Nanobody variants against a carbonyl reductase

The target was a carbonyl reductase from Protostomia, possibly a single domain of the protein: MSSTAKKLDGRIAIVTASTDGIGFAVAKRLASDGAQVVVSSRKQKNVDAAVAKLKTEGLTVTGMVCHVGLKEDREKLIEDTVSKFGGLDILISNAAVNPVFGPVLSCPEDAWDKIFDINVKTAFLLAKSAVPHMEKRGRGSIIFISSIAGFQPFSALGAYSVSKTALLGLTKVLAQEVGHSGIRVNCIAPGVIQTKFSAMLVDNDDVRNKVLEGIPLQRIGQPDDMGGLASFLCSDDASFITGENIVAAGGAQSRL

The starting binder was this nanobody: QVQLVESGGGLVQPGGSLRLSCAASGFTISDNFMTWVRQAPGKGPEWIALIWYDGSTYYDDSTKGRFTISRDNAKNTLYLQMTSLKPEDTALYYCAKEVDEGDPDEFDLFGYRGPGTQVTVSS

Residues are numbered sequentially along each chain, with no antibody numbering scheme. Nothing was measured, and all structures and outcomes described here were computed.

The site consisted largely of target loops. The stretch from Val97 to Phe101 offered a mostly nonpolar surface to the nanobody's framework and CDRs. A more polar region included target Thr19, Asp20, Arg42 and Lys43, and the long, acidic CDR3 reached from there to target Phe154, Tyr160 and the segment around Phe197. Each variant was compared with the parent sequence, meaning the best design up to that point, and its mutations were carried forward only if it ranked higher.

E101H greatly weakened predicted binding. In the parent sequence, CDR3 Glu101 lay against target Thr19 and Asp20, whereas the histidine variant could not be placed reliably on the target. Histidine replaces a flexible, negatively charged side chain with a mostly neutral ring, so either charge or shape could have been the problem.

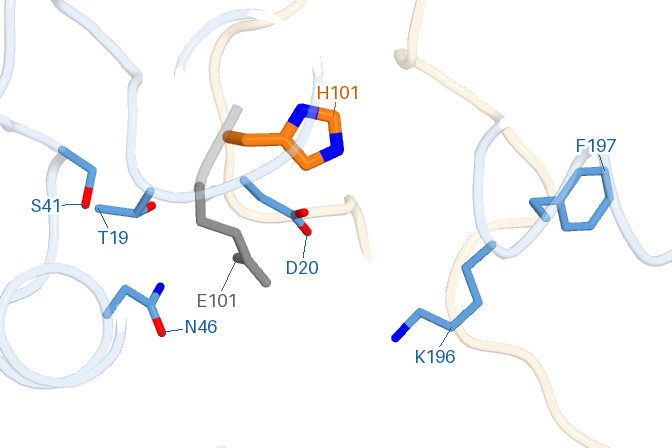
E101H, with the old side chain in gray, the new one in orange, and target residues including Thr19, Asp20 and Ser41 in blue. These views use one predicted model apiece and draw its polar contacts as dashes; the text counts only contacts that most of the models share.

Judged against the parent sequence, T35Y+W52Q diminished modelled binding. Binder Thr35 had only grazed target Pro99, while Trp52 in CDR2 rested on both Pro99 and Lys114. No dependable arrangement emerged for the variant. Glutamine lacks the broad face of an indole, and tyrosine may have crowded position 35, but the two effects could not be separated.

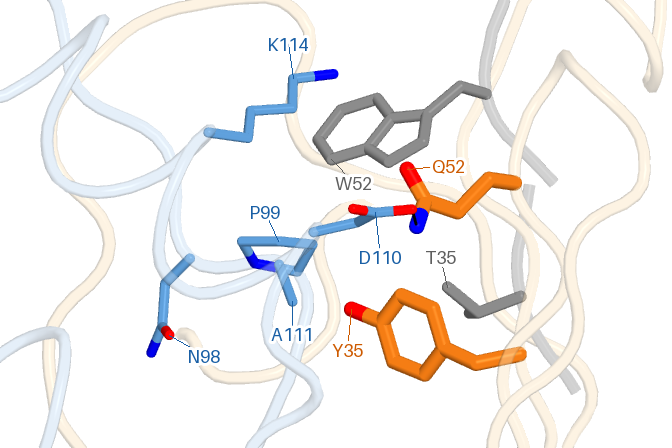
T35Y+W52Q near target Asn98, Pro99 and Lys114.

The calculations indicated that W52Y disfavored complex formation. Although the binder kept an aromatic ring where Trp52 had met target Pro99 and Lys114, its placement became uncertain. Aromatic faces suit both proline rings and the aliphatic part of lysine, and the larger indole was probably better able to span the two.

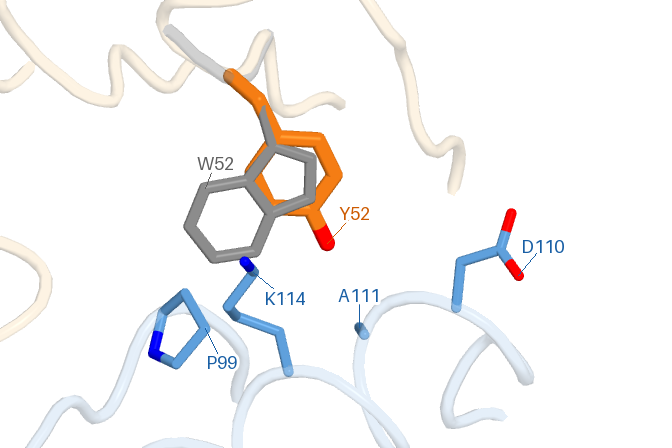
W52Y laid onto the parent's pose, beside target Pro99 and Lys114.

For F33V+Y53I, predicted binding was much worse. Binder Phe33 had covered target Val97 and Pro99, and binder Tyr53 had brushed Arg42 and His67. The variant gave no trustworthy complex to inspect. Two shorter, branched side chains plausibly failed to fill the space of two rings, though neither mutation could be blamed individually.

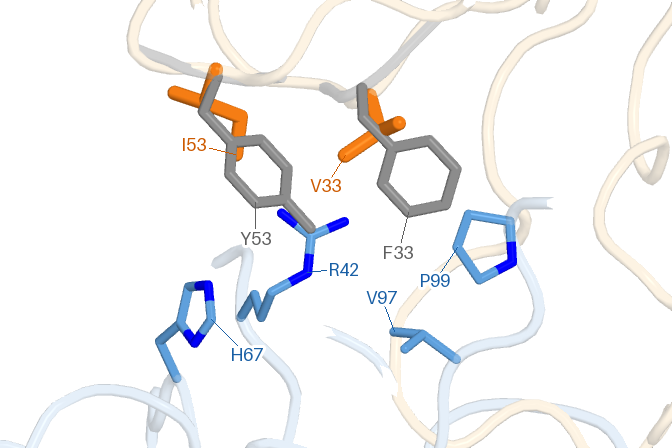
F33V+Y53I laid onto the parent's pose, with target Arg42, His67, Val97 and Pro99.

Next came F110V, which was predicted to reduce binding. CDR3 Phe110 had joined framework Val37, Pro45 and Trp47 around target Phe101. With valine, the binding geometry was unresolved. The smaller side chain presumably left a gap in this hydrophobic cluster, suggesting that reach mattered here as well as nonpolar character.

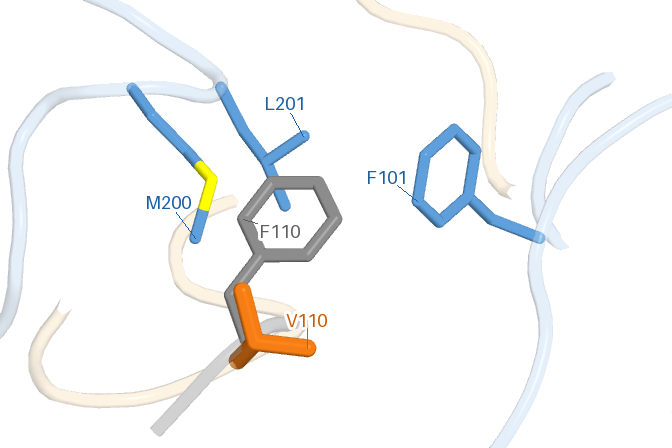
F110V with target Phe101, Met200 and Leu201.

W52E sharply weakened computed binding. No credible interface replaced the one in which binder Trp52 contacted target Pro99 and Lys114. A glutamate might seem a natural partner for that lysine, but it gives up the ring and is costly to bury beside proline. Together with the milder loss for tyrosine, this pointed to a need for a large aromatic surface.

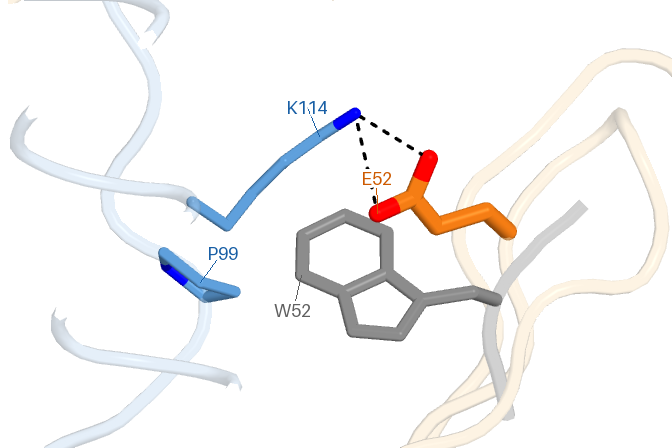
W52E beside target Pro99 and Lys114.

Relative to the parent sequence, K97E greatly diminished predicted binding. Binder Lys97 sat close to target Lys43, so reversing its charge might have relieved a repulsion, yet the variant found no well-defined position on the target. The contacts did not explain this. One possibility is that the lysine helped organize a CDR3 already crowded with acidic residues.

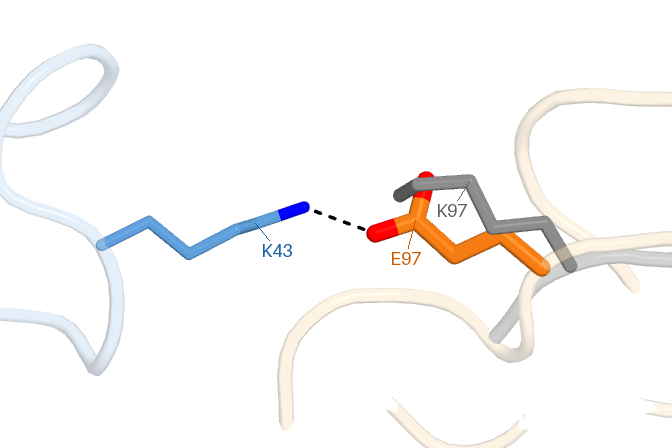
K97E beside target Lys43.

In the calculations, Y53F+D108L disfavored association. Binder Asp108 had hydrogen-bonded to target Thr195 and leaned on Phe197, while binder Tyr53 made only marginal contact with Arg42 and His67. The new contacts could not be assigned with confidence. Leucine cannot supply the aspartate's hydrogen bond, which is a plausible cost, but the missing tyrosine hydroxyl may also have counted.

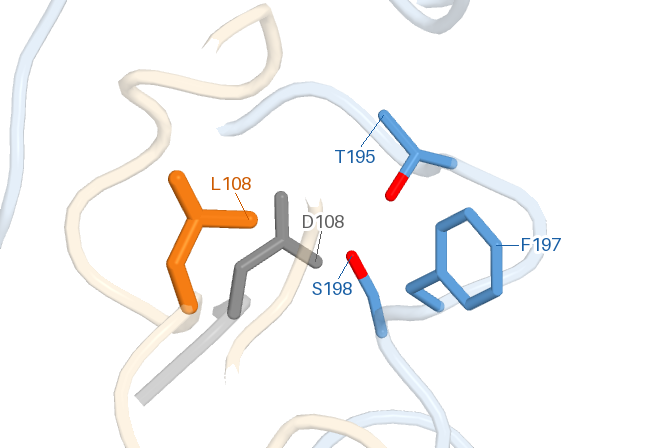
D108L with target Thr195, Phe197 and Ser198.

With F33Y, predicted binding improved. The binder's ring stayed on target Val97 and Pro99, and the added hydroxyl formed a hydrogen bond to the backbone of Asn98. Elsewhere, binder Gly102 gained a backbone hydrogen bond with target Ala96. Tyrosine seemed to suit a loop that presents nonpolar side chains next to an available peptide group. F33Y became part of the parent sequence.

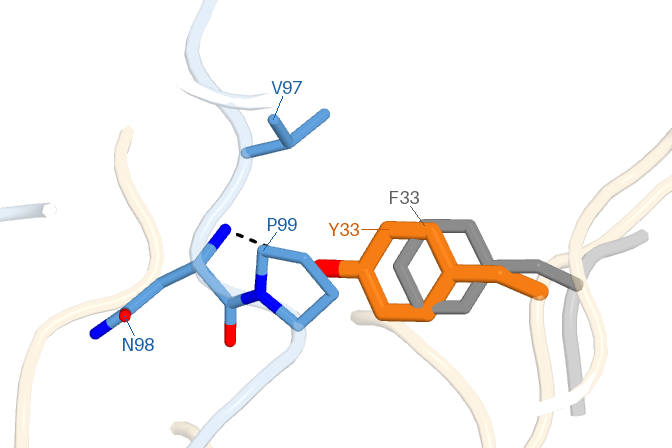
F33Y with target Val97, Asn98 and Pro99.

The prediction for G26Y+Y58R was reduced binding. Binder Gly26 had made a backbone hydrogen bond to target Lys45, whereas Tyr26 held no persistent contact. Binder Tyr58 had lain against target Asp110 and Lys114; arginine formed a salt bridge with Asp110 but no longer covered Lys114. Binder Tyr33 also lost its contacts with target Val97 and Asn98, and Trp47 its hydrogen bond to the Pro99 backbone. The new ion pair apparently did not offset these losses, whichever mutation caused them.

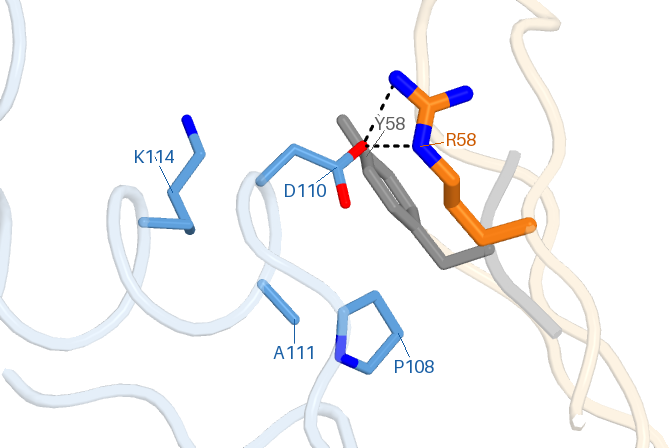
Y58R among target Pro108, Asp110, Ala111 and Lys114.

P104N strengthened modelled binding. The local contacts did not account for it, since binder Pro104 had sat against target Ala96, Val97 and Asn98, while asparagine only skimmed Tyr160. The surrounding loop, however, changed partners. Binder Asp100 moved its salt bridge from target Lys43 to Lys196, and Gly102 moved its backbone hydrogen bond from target Ala96 to Ile22. Binder Val99 gained contact with target Phe197, and Asp103 lost a hydrogen bond to target Tyr160. Removing proline's backbone constraint may have let CDR3 settle more favorably. P104N was carried forward with F33Y.

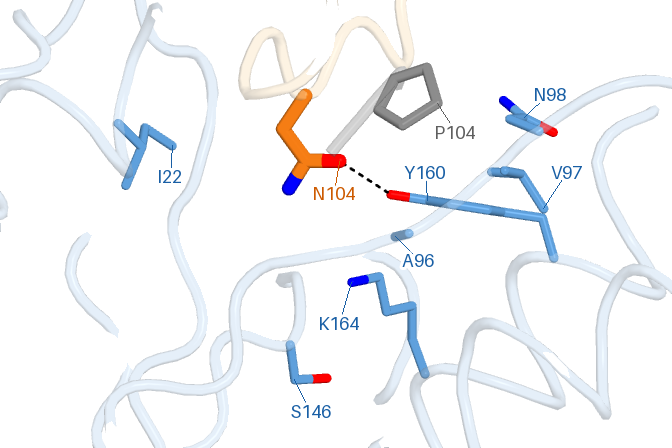
P104N with target residues including Ile22, Ala96, Val97, Asn98 and Tyr160.

Compared with this parent sequence, E98Q conferred far poorer predicted binding. Binder Glu98 had formed a salt bridge with target Arg42, and the glutamine variant had no convincing bound arrangement. Because glutamine keeps nearly the same size and shape, the negative charge was very likely what this position contributed.

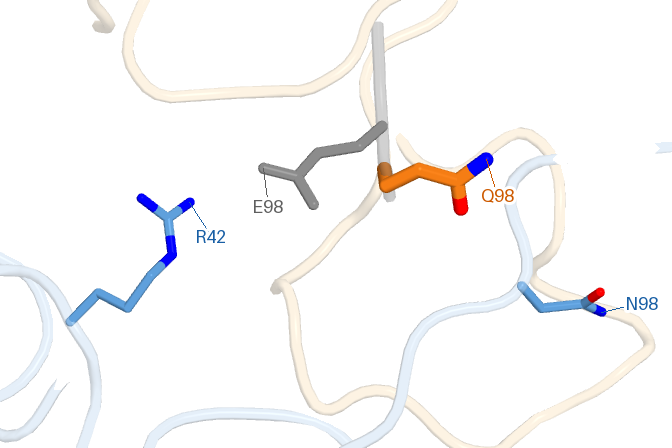
E98Q near target Arg42 and Asn98.

The calculations indicated that G102H strongly disfavored the complex. Binder Gly102 had bonded, backbone to backbone, with target Ile22. Histidine paired instead with the Ala96 backbone, touched Val97, and both contacted and hydrogen-bonded to Arg42. Meanwhile, binder Glu101 gained contact with target Asp20 but lost its packing against Ser41 and Arg42 and its bond to the Arg42 backbone. The histidine thus appeared to make its contacts at the expense of a more valuable neighbor.

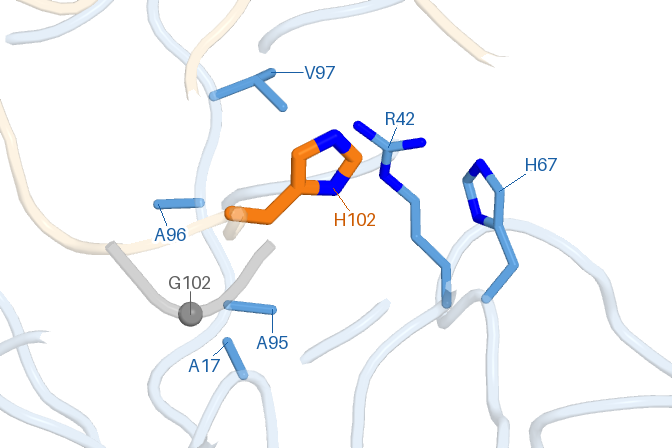
G102H with the old binder laid onto the new pose, near target Arg42, Ala96 and Val97.

In the case of T57L+G111A, computed binding improved. Binder Thr57 had no lasting target contact, and leucine just reached target Asp110. In CDR3, Gly111 had scarcely met target Phe197, whereas alanine packed against it. Binder Asp108 gained hydrogen bonds to target Thr195 and the Ser198 backbone, and binder Tyr58 traded target Lys114 for target Ala111. Binder Val99 and Phe107 lost contact with target Phe197 and Leu201, respectively. A methyl group against an aromatic ring is an attractive explanation, but neither mutation was tested alone. Both entered the parent sequence.

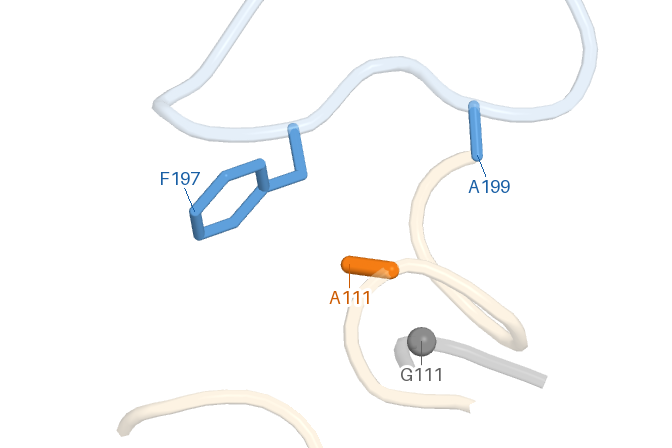
G111A beside target Phe197 and Ala199.

E101D+N104D was predicted to reduce binding. Binder Glu101 had contacted target Ala17, Ser41 and Arg42, with hydrogen bonds to the Asp20 and Arg42 backbones and a salt bridge to Arg42. In a shifted pose, the shorter aspartate bonded to target Ser18, Thr19 and Ser41, without that bridge. Binder Asp104 touched target Ile193 but lacked the hydrogen bond that Asn104 by then made to its backbone. Shorter reach at one position or the loss of an amide donor at the other could explain the result.

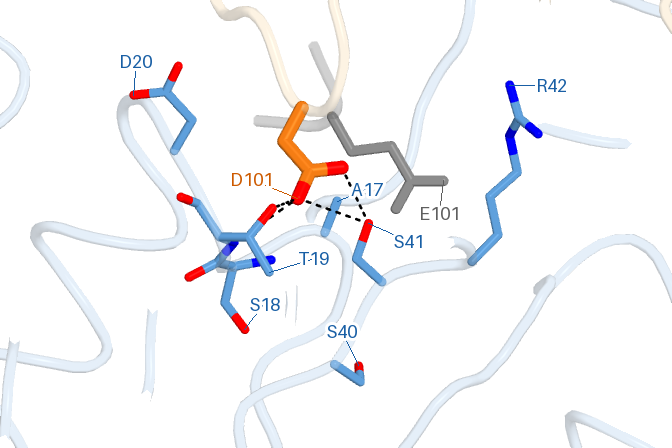
E101D with target residues including Ala17, Ser18, Thr19, Ser41 and Arg42.

Y53E+E101D severely weakened predicted binding. Binder Tyr53 now rested on target Arg42 and His67 in the parent sequence, and glutamate there kept no stable contact despite the nearby positive charge. The pose shifted, and binder Asp101 bonded to target Ser41 and the Arg42 backbone but again made no salt bridge. Binder Asp31 also lost its backbone bond to Arg42. The damage probably reflected several losses converging on this one arginine, although the share of each mutation was unknown.

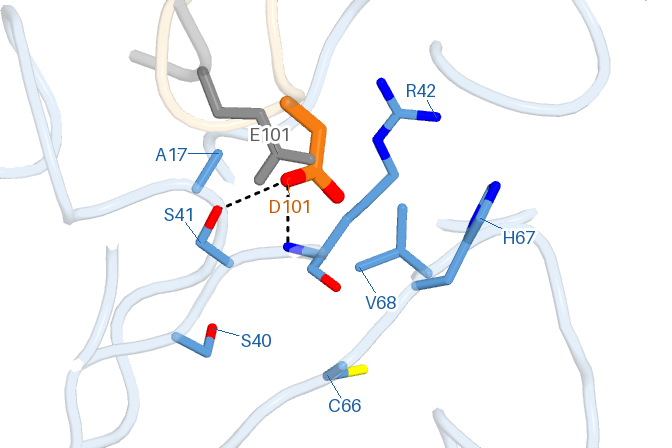
E101D with target residues including Ser40, Ser41, Arg42 and His67.

The best design overall carried F33Y+T57L+P104N+G111A. It had a confidently modelled interface and was predicted to bind far better than the starting nanobody.

Its sequence was: QVQLVESGGGLVQPGGSLRLSCAASGFTISDNYMTWVRQAPGKGPEWIALIWYDGSLYYDDSTKGRFTISRDNAKNTLYLQMTSLKPEDTALYYCAKEVDEGDNDEFDLFAYRGPGTQVTVSS

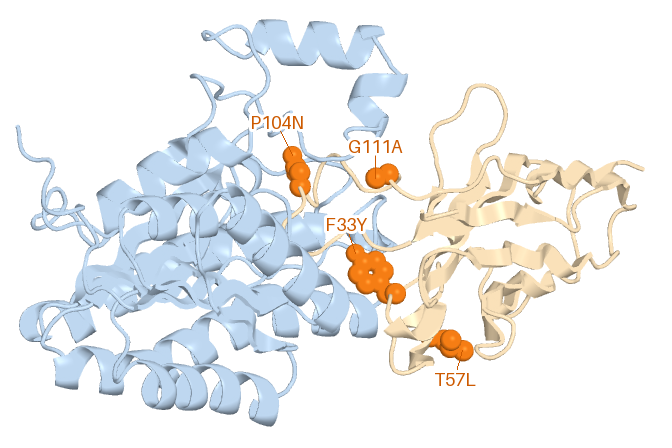
The whole final complex, with the target in pale blue, the binder in pale orange, and side chains that differ from the start as orange spheres.

Taken together, the predictions favored large aromatic side chains against the target's Val97 to Phe101 loop: tryptophan at binder position 52, phenylalanine at 110 and tyrosine at 33, although the hydrogen bond first seen for that tyrosine was absent from the final model. Around target Arg42, they favored a negative charge at binder position 98 and a full-length glutamate at 101, with Tyr53 alongside. Within CDR3, glycine was preferred to histidine at 102, and asparagine to proline at 104. Near target Thr195 and Phe197, the favored design had binder Asp108 and Ala111, the latter introduced with Leu57 in CDR2, but the evidence for these, as for Tyr53 and Tyr58, came only from paired mutations.

The predictions argued against shrinking the aromatic residues, neutralizing or shortening the glutamates that face target Arg42, and adding bulk at binder position 102. They also gave no support to choosing a residue for its opposite charge alone: variants with glutamate at binder position 52, 53 or 97, or arginine at 58, all ranked below their parent sequence.